Mutations in a nanobody directed against a bacterial HEPN domain protein

A proline set within a helix marks the site on this bacterial HEPN domain protein, with hydrophobic side chains, glutamates and an exposed strand nearby. All structures and outcomes here are computed, and no affinity has been measured.

Target sequence: MQNNKEIVLEWIKRADNDELNIVSILKHKDGEPSLTCFLSQQMAEKYLKALLIFYENNYPRIHSLIKLLTLISKYSPDILKEIEEEIILIEPYYIETRYSEDILAESFSWEMAEKAYESAKRIKNLVLEKLK

Starting nanobody sequence: QVQLQESGGGLVQPGGSLRLSCIASGRTLNKYIIGWFRQVPGKERTFVSGIAWLPGLTYYVNSVKGRFTISRDRAKNTVYLQMNSLKPEDTAVYYCAAELLLTGEEYWGQGTQVTVSS

Folding the sequences together gives this model.
């Protein structure tokens, strides 16, 4: 019988790997700001999935941070209010085709990348607090 | 809750330019993606370009990339679509649309006609 603690820790490890890549890119500025923005969204998604698994042991396959937070709010009613602006800032960086396969996102900057990482860190810290 | 009002359509020759405007009212736009769709009679509306208001991230369908530029004026709650190098296949009714990120709820303008013809 699998307990959910091992699964929660595995998702956290995956999110921490995303953070390692983000920090390296931001330190050296030798990658693309778009990758940093994408990885920041992925880091937050994985932390929120870990929290949802901790609460209910199973979850649907969801990529939207907003949808994940709606499910989590059943167990932590204030969570959306605590990080709503962070979520709205980084949710758009998940570019999987909202309209068609031919859509390209543009206008990425290092300022956006730094703000995306700051938002993901706030989400990480909130999740780790809830997991205590 | 968001009301959208388009302007700037018209008749233009191939190779010409137009600038569409979309003024949004009723709500602050931080939680929205705002953009443009177009429709040829008898066909579905198709995405053209959008901007996620808070971060400023822009999106384009591949067929308009390099010719169209979306932008925002935060002080005027306005989104612009600069359309350059217009082609006859760009002829359509252009609709401004807003999507509320938290719910997926969509709001639509009334449309503005763009005609590219000699």
């Amino acid at each position: 019988m699998q307990n959910n603690k091992e699964i929660v820790l595995e998702w956290i490890k995956r999110a921490d790997n995303d953070e390692l890549n983000i920090v390296s890119i931001l330190k050296h500025k030798d990658g693309e700001p778009s990758l940093t923005c994408f990885l920041s969204q992925q880091m937050a998604e994985k932390y929120l999935k870990a929290l949802l698994i901790f609460y209910e042991n199973n979850y649907p396959r969801i990529h939207s941070l907003i949808k994940l937070l709606t499910l989590i709010s059943k167990y932590s009613p204030d969570i959306l209010k605590e990080i709503e602006e962070e979520i709205i800032l980084i949710e758009p960086y998940y570019i999987e085709t909202r309209y068609s396969e031919d859509i390209l996102a543009e206008s990425f900057s290092w300022e956006m990348a730094e703000k995306a990482y700051e938002s993901a860190k706030r989400i990480k810290n909130l999740v780790l607090e809830k997991l205590k | 809750q968001v009301q959208l009002q388009e302007s700037g359509g018209g008749l233009v020759q191939p190779g010409g330019s137009l600038r569409l405007s979309c003024i949004a009212s009723g709500r602050t736009l931080n939680k929205y993606i705002i953009g443009w769709f177009r429709q040829v009679p008898g066909k579905e509306r198709t995405f053209v370009s959008g901007i996620a208001w808070l971060p400023g991230l822009t999106y384009y369908v591949n067929s308009v990339k390099g010719r169209f530029t979306i932008s925002r004026d935060r002080a005027k709650n306005t989104v612009y679509l600069q359309m350059n190098s217009l082609k006859p296949e760009d002829t359509a009714v252009y609709y401004c649309a807003a999507e509320l990120l938290l719910t997926g709820e969509e709001y639509w303008g009334q449309g503005t006609q763009v005609t590219v013809s000699s």

Numbering is sequential along each chain, not by an antibody scheme. In the starting design, the binder's CDR2 covers target Pro92, while binder Thr58, Tyr60 and Asn62 form backbone hydrogen bonds with target Glu106, Leu104 and Asp102. Each candidate is made from, and compared with, the current lead, initially the starting design.

Changing Thr58 to Lys in CDR2 and Glu105 to Gln in CDR3 leaves predicted affinity about the same. Lysine keeps the backbone bond to target Glu106 and rests against Ser107, with which threonine formed a hydrogen bond. Binder residue 105 has no steady contact in either form. Neither mutation is kept.

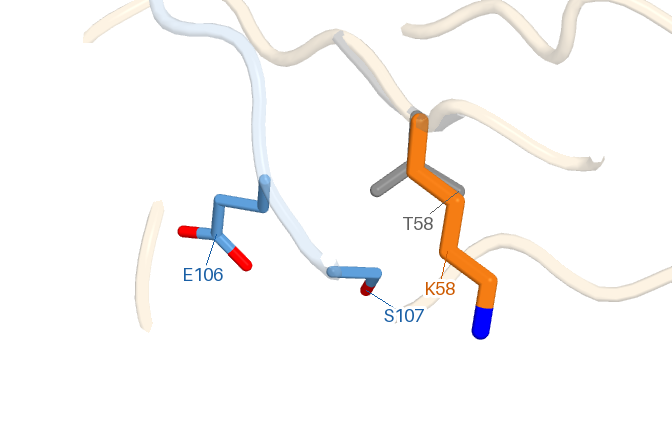
Thr58 to Lys near target Glu106 and Ser107, with the old side chain gray, the new one orange and target residues blue. Only one of the repeated predictions is pictured each time, with dashes for its possible hydrogen bonds; the description keeps to bonds found in a majority of the models.

With Leu101 to Ile in CDR3, predicted affinity rises. Leucine only grazes target Ile66, Ile88, Pro92 and Arg98, whereas isoleucine packs against Ile88 and Glu91. Branching closer to the backbone probably fits this helix surface better. The candidate becomes the current lead.

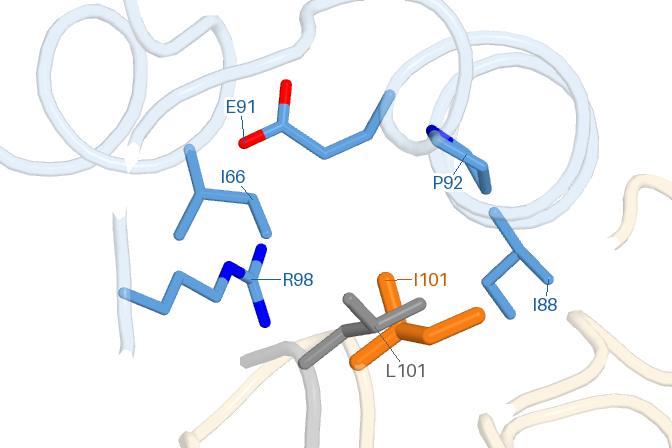
Leu101 to Ile among target Ile66, Ile88, Glu91, Pro92 and Arg98.

Leu57 to Phe with Tyr59 to Lys, both in CDR2, gives much lower predicted affinity, and no reliable binding arrangement emerges. In the lead, Leu57 nestles among target Pro92, Tyr93, Ala105, Phe108 and Met112, while Tyr59 hydrogen-bonds to the Pro92 backbone and lies against Ile103 and Ala105. Added bulk or added charge could disrupt this hydrophobic patch, and the pair is discarded.

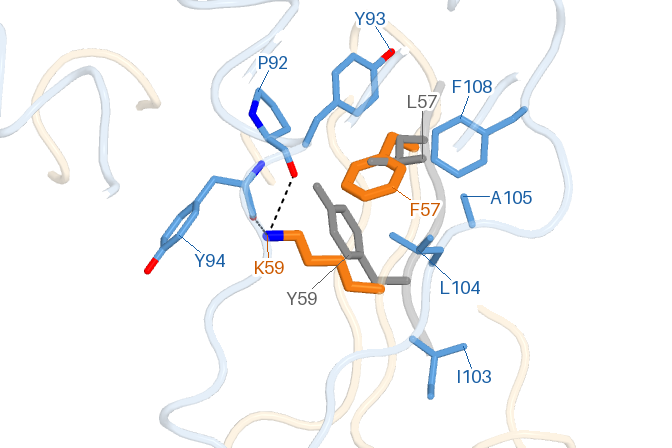
Leu57 to Phe and Tyr59 to Lys near target Pro92, Tyr93, Ile103, Ala105 and Phe108.

Predicted affinity falls with Gly56 to Tyr and Leu57 to His. Tyrosine packs against target Ser107, which glycine only brushes, but histidine loses leucine's contacts with Pro92 and Ala105. Binder Thr58 also loses hydrogen bonds to target Glu106 and Ser107, although binder Ile33 and Pro55 gain packing. A polar ring may suit the leucine pocket poorly, but the two effects cannot be separated. The lead stands.

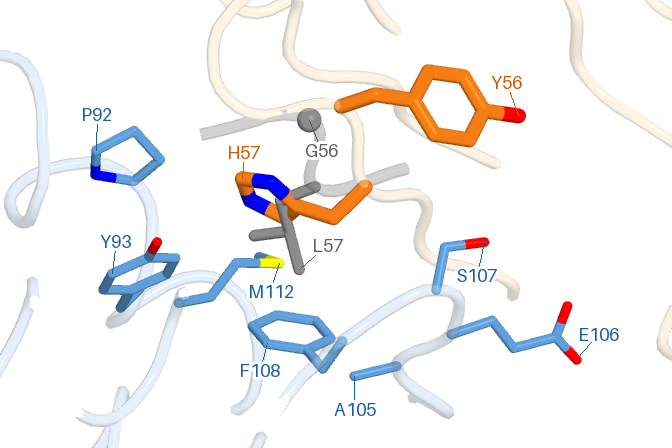
Gly56 to Tyr and Leu57 to His near target Pro92, Tyr93, Ala105, Ser107, Phe108 and Met112.

For Gly56 to Ser with Tyr59 to Phe, predicted affinity is lower. Serine, like glycine, scarcely reaches target Ser107. Phenylalanine packs against target Ile95, Ile103 and Ala105 but has no hydroxyl to bond with the Pro92 backbone, and binder Thr58 loses some contact with target Glu106 and Ser107. The missing hydroxyl is a plausible cause, as is the loss of glycine's flexibility. Both mutations are dropped.

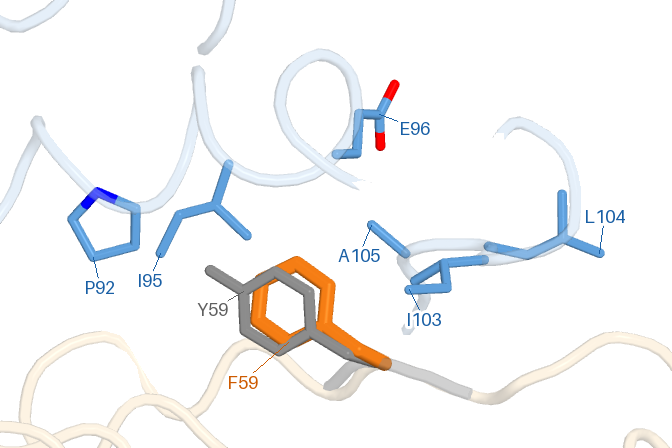
Tyr59 to Phe near target Pro92, Ile95, Ile103 and Ala105.

Thr58 to Tyr yields higher predicted affinity. The backbone pairing with target Glu106 persists, and Tyr58 packs against Ser107 and hydrogen-bonds to it through the main chain. Binder Pro55 gains contact with target Pro92, while binder Leu102 leaves target Ile66. The ring may help seat CDR2, though the contacts change only modestly. This candidate is now the current lead.

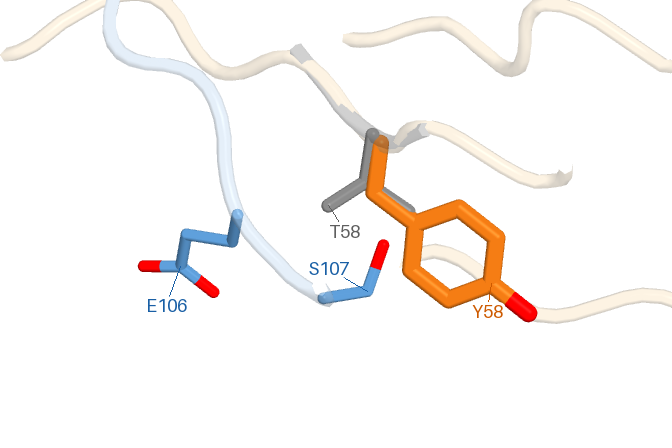
Thr58 to Tyr beside target Glu106 and Ser107.

Glu99 to Arg in CDR3 has little effect on predicted affinity. The glutamate forms a salt bridge with target Arg98 in the starting design but hardly contacts it in the current lead. Arginine brings a like charge near Arg98 without evident cost, suggesting that this pairing matters little. The lead keeps its glutamate.

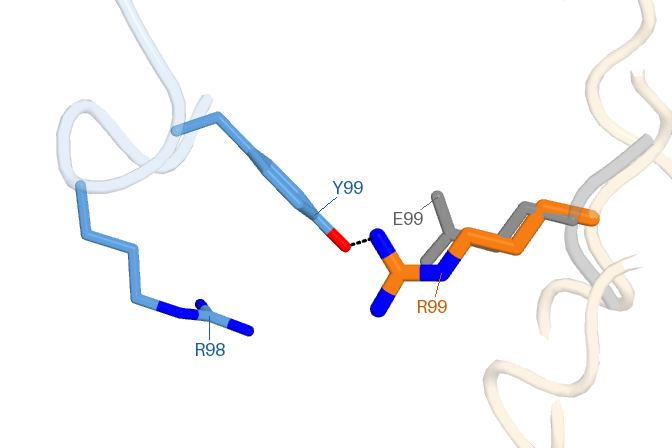
Glu99 to Arg near target Arg98 and Tyr99.

Combining Pro55 to Tyr in CDR2 with Ile101 to Arg makes predicted affinity fall sharply. Tyrosine contacts target Leu89 and Met112 in place of Pro92 and Tyr93, and arginine trades packing on target Ile88 and Glu91 for a salt bridge with Glu91. The whole binder shifts, and its Phe37, Phe47 and Leu54 lose contact with target Tyr99, Ile103 and Ile88, respectively. The salt bridge and new Tyr58 contacts along the target strand apparently cannot compensate, so neither mutation is retained.

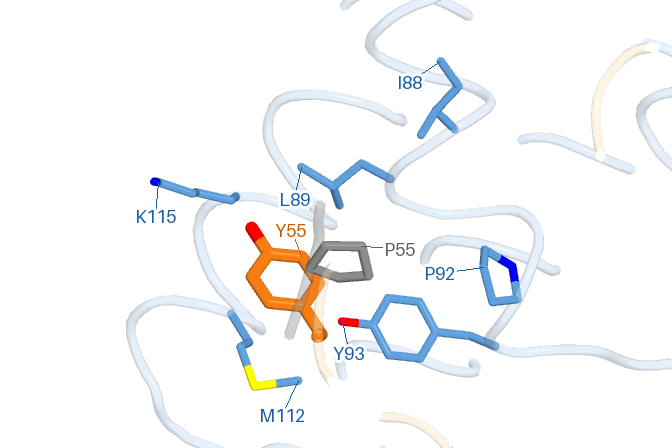
Pro55 to Tyr near target Ile88, Leu89, Pro92, Tyr93 and Met112.

Predicted affinity is much lower with Gly56 to Gln and Tyr58 to Gln. Residue 56 loses the backbone hydrogen bond that glycine makes to target Ser107 in this lead, while Gln58 still bonds to target Glu106 and Ser107. These small changes do not fully explain so large a drop. Every candidate replacing Gly56 has fared worse, hinting that the loop needs glycine, but each carries a second mutation. The lead is unchanged.

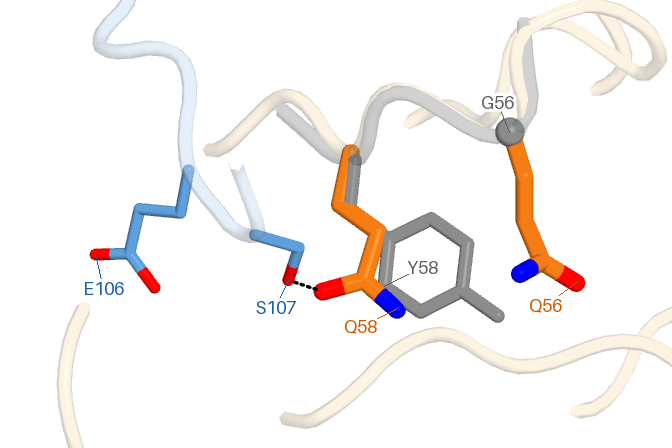
Gly56 to Gln and Tyr58 to Gln beside target Glu106 and Ser107.

Leu100 to Asp in CDR3 leaves predicted affinity roughly level. Neither side chain contacts the target steadily, and the salt bridge from binder Lys31 to target Glu84 disappears without a clear penalty. The mutation is not adopted.

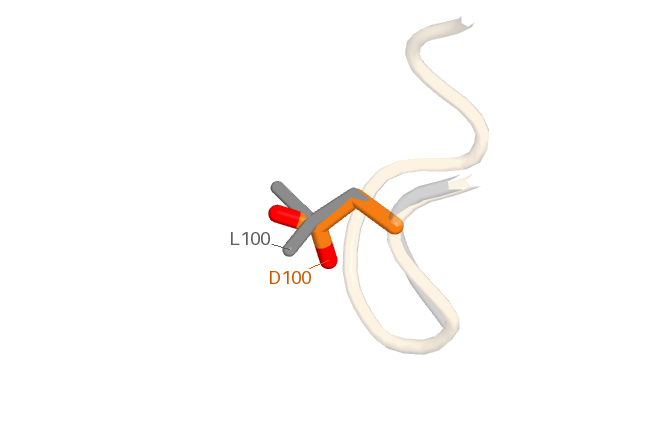
Leu100 to Asp, with no target residue close enough to draw.

With Glu105 to Gln alone, predicted affinity holds steady. This binder position again makes no lasting contact, so its charge appears unimportant, and glutamate stays.

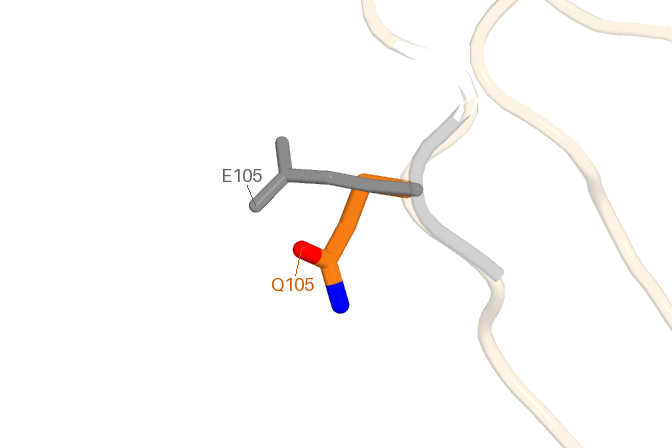
Glu105 to Gln, with no target residue close enough to draw.

Tyr59 to Lys alone causes predicted affinity to fall steeply, leaving no dependable model of the complex. Lysine lacks the ring that lies against target Ile95, Ile103 and Ala105 and holds a hydroxyl to the Pro92 backbone. This mutation could by itself account for the earlier drop when it was paired with Leu57 to Phe. It is set aside.

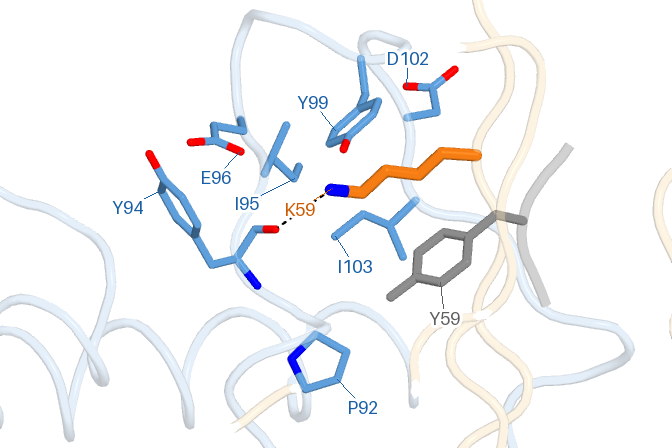
Tyr59 to Lys near target Pro92, Ile95, Tyr99 and Ile103.

For Tyr59 to His, predicted affinity is also far lower, and the binder cannot be placed with confidence. Histidine is aromatic but shorter and more polar, so it probably neither reaches the target Pro92 backbone nor covers the hydrophobic surface as well. Tyrosine remains.

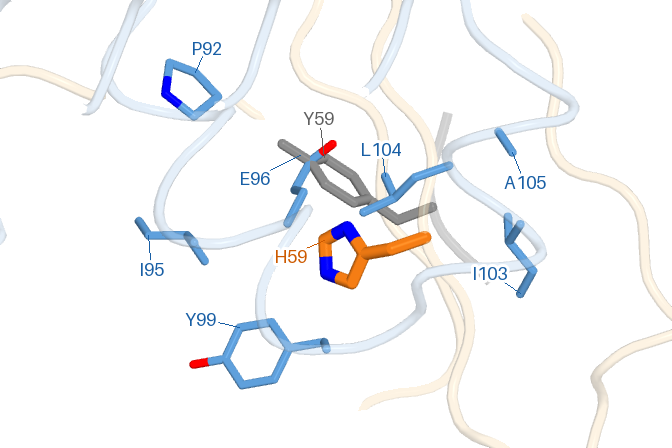
Tyr59 to His near target Pro92, Ile95, Ile103 and Ala105.

Tyr59 to Trp with Leu102 to Phe in CDR3 gives a large fall in predicted affinity, again without a settled arrangement. Tryptophan is bulkier than tyrosine and lacks its hydroxyl, while phenylalanine replaces a leucine that fits against target Glu84, Ile87 and Ile88. Either ring might crowd its site, and neither is carried forward.

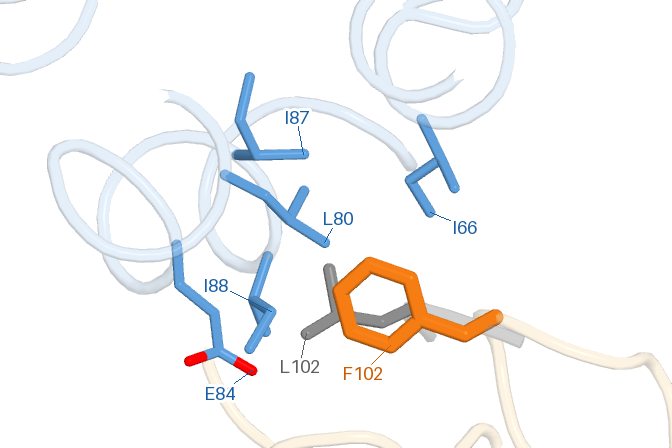
Leu102 to Phe near target Ile66, Leu80, Glu84, Ile87 and Ile88.

Predicted affinity falls heavily with Leu102 to His alone, and the model finds no reliable placement. A flat, polar ring is probably a poor substitute for leucine against target Ile87 and Ile88, which suggests a preference for an aliphatic side chain. The lead keeps leucine.

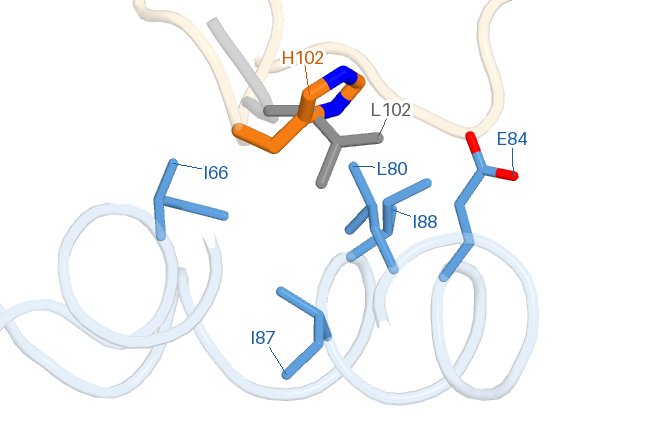
Leu102 to His, overlaid on the earlier design's pose, near target Ile66, Leu80, Glu84, Ile87 and Ile88.

With Leu54 to Ala in CDR2 and Glu99 to Arg, predicted affinity rises. Alanine gives up leucine's packing on target Ile88 and Leu89, only skimming Ile88, and Arg99 has no steady contact. Because Glu99 to Arg alone made little difference to the same lead, alanine is the likelier contributor, though it is not tested separately. The contacts do not explain the gain. Both mutations are kept.

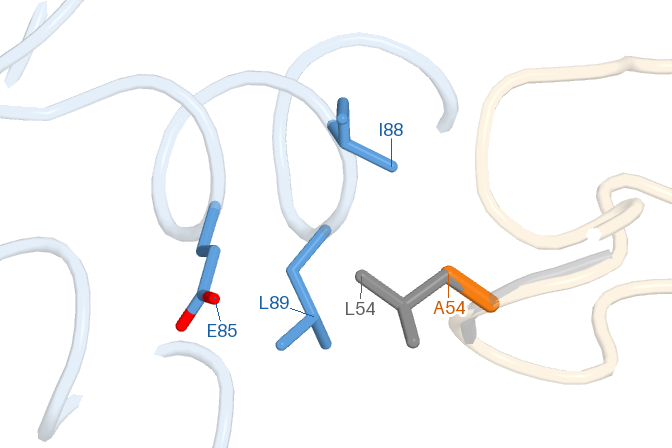
Leu54 to Ala near target Glu85, Ile88 and Leu89.

This candidate is the best overall, carrying Leu54 to Ala, Thr58 to Tyr, Glu99 to Arg and Leu101 to Ile. Its predicted affinity is much higher than that of the starting design, and its interface is modelled with confidence.

Final nanobody sequence: QVQLQESGGGLVQPGGSLRLSCIASGRTLNKYIIGWFRQVPGKERTFVSGIAWAPGLYYYVNSVKGRFTISRDRAKNTVYLQMNSLKPEDTAVYYCAARLILTGEEYWGQGTQVTVSS

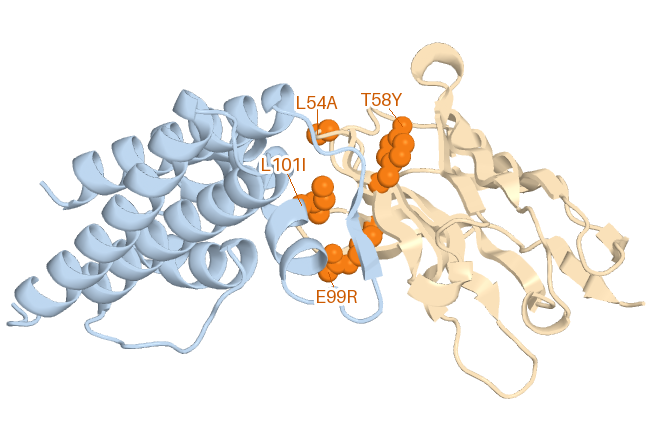
The final complex, with the target pale blue, the binder pale orange and side chains that differ from the start as orange spheres.

The predictions favor a binder that covers target Pro92 and its hydrophobic neighbors while pairing backbone with target Asp102, Leu104 and Glu106. On the binder, position 59 calls for tyrosine, with both ring and hydroxyl, and position 58 does best with tyrosine beside target Ser107. Aliphatic Ile101 and Leu102 suit the helix surface around target Ile88. Pro55, Gly56 and Leu57 are best retained, although the evidence comes only from paired mutations. Position 54 accommodates a small side chain, and positions 99, 100 and 105 tolerate the charge changes tried. The predictions argue against replacing Tyr59, putting histidine at 102, or trading close hydrophobic packing for charged or bulky side chains.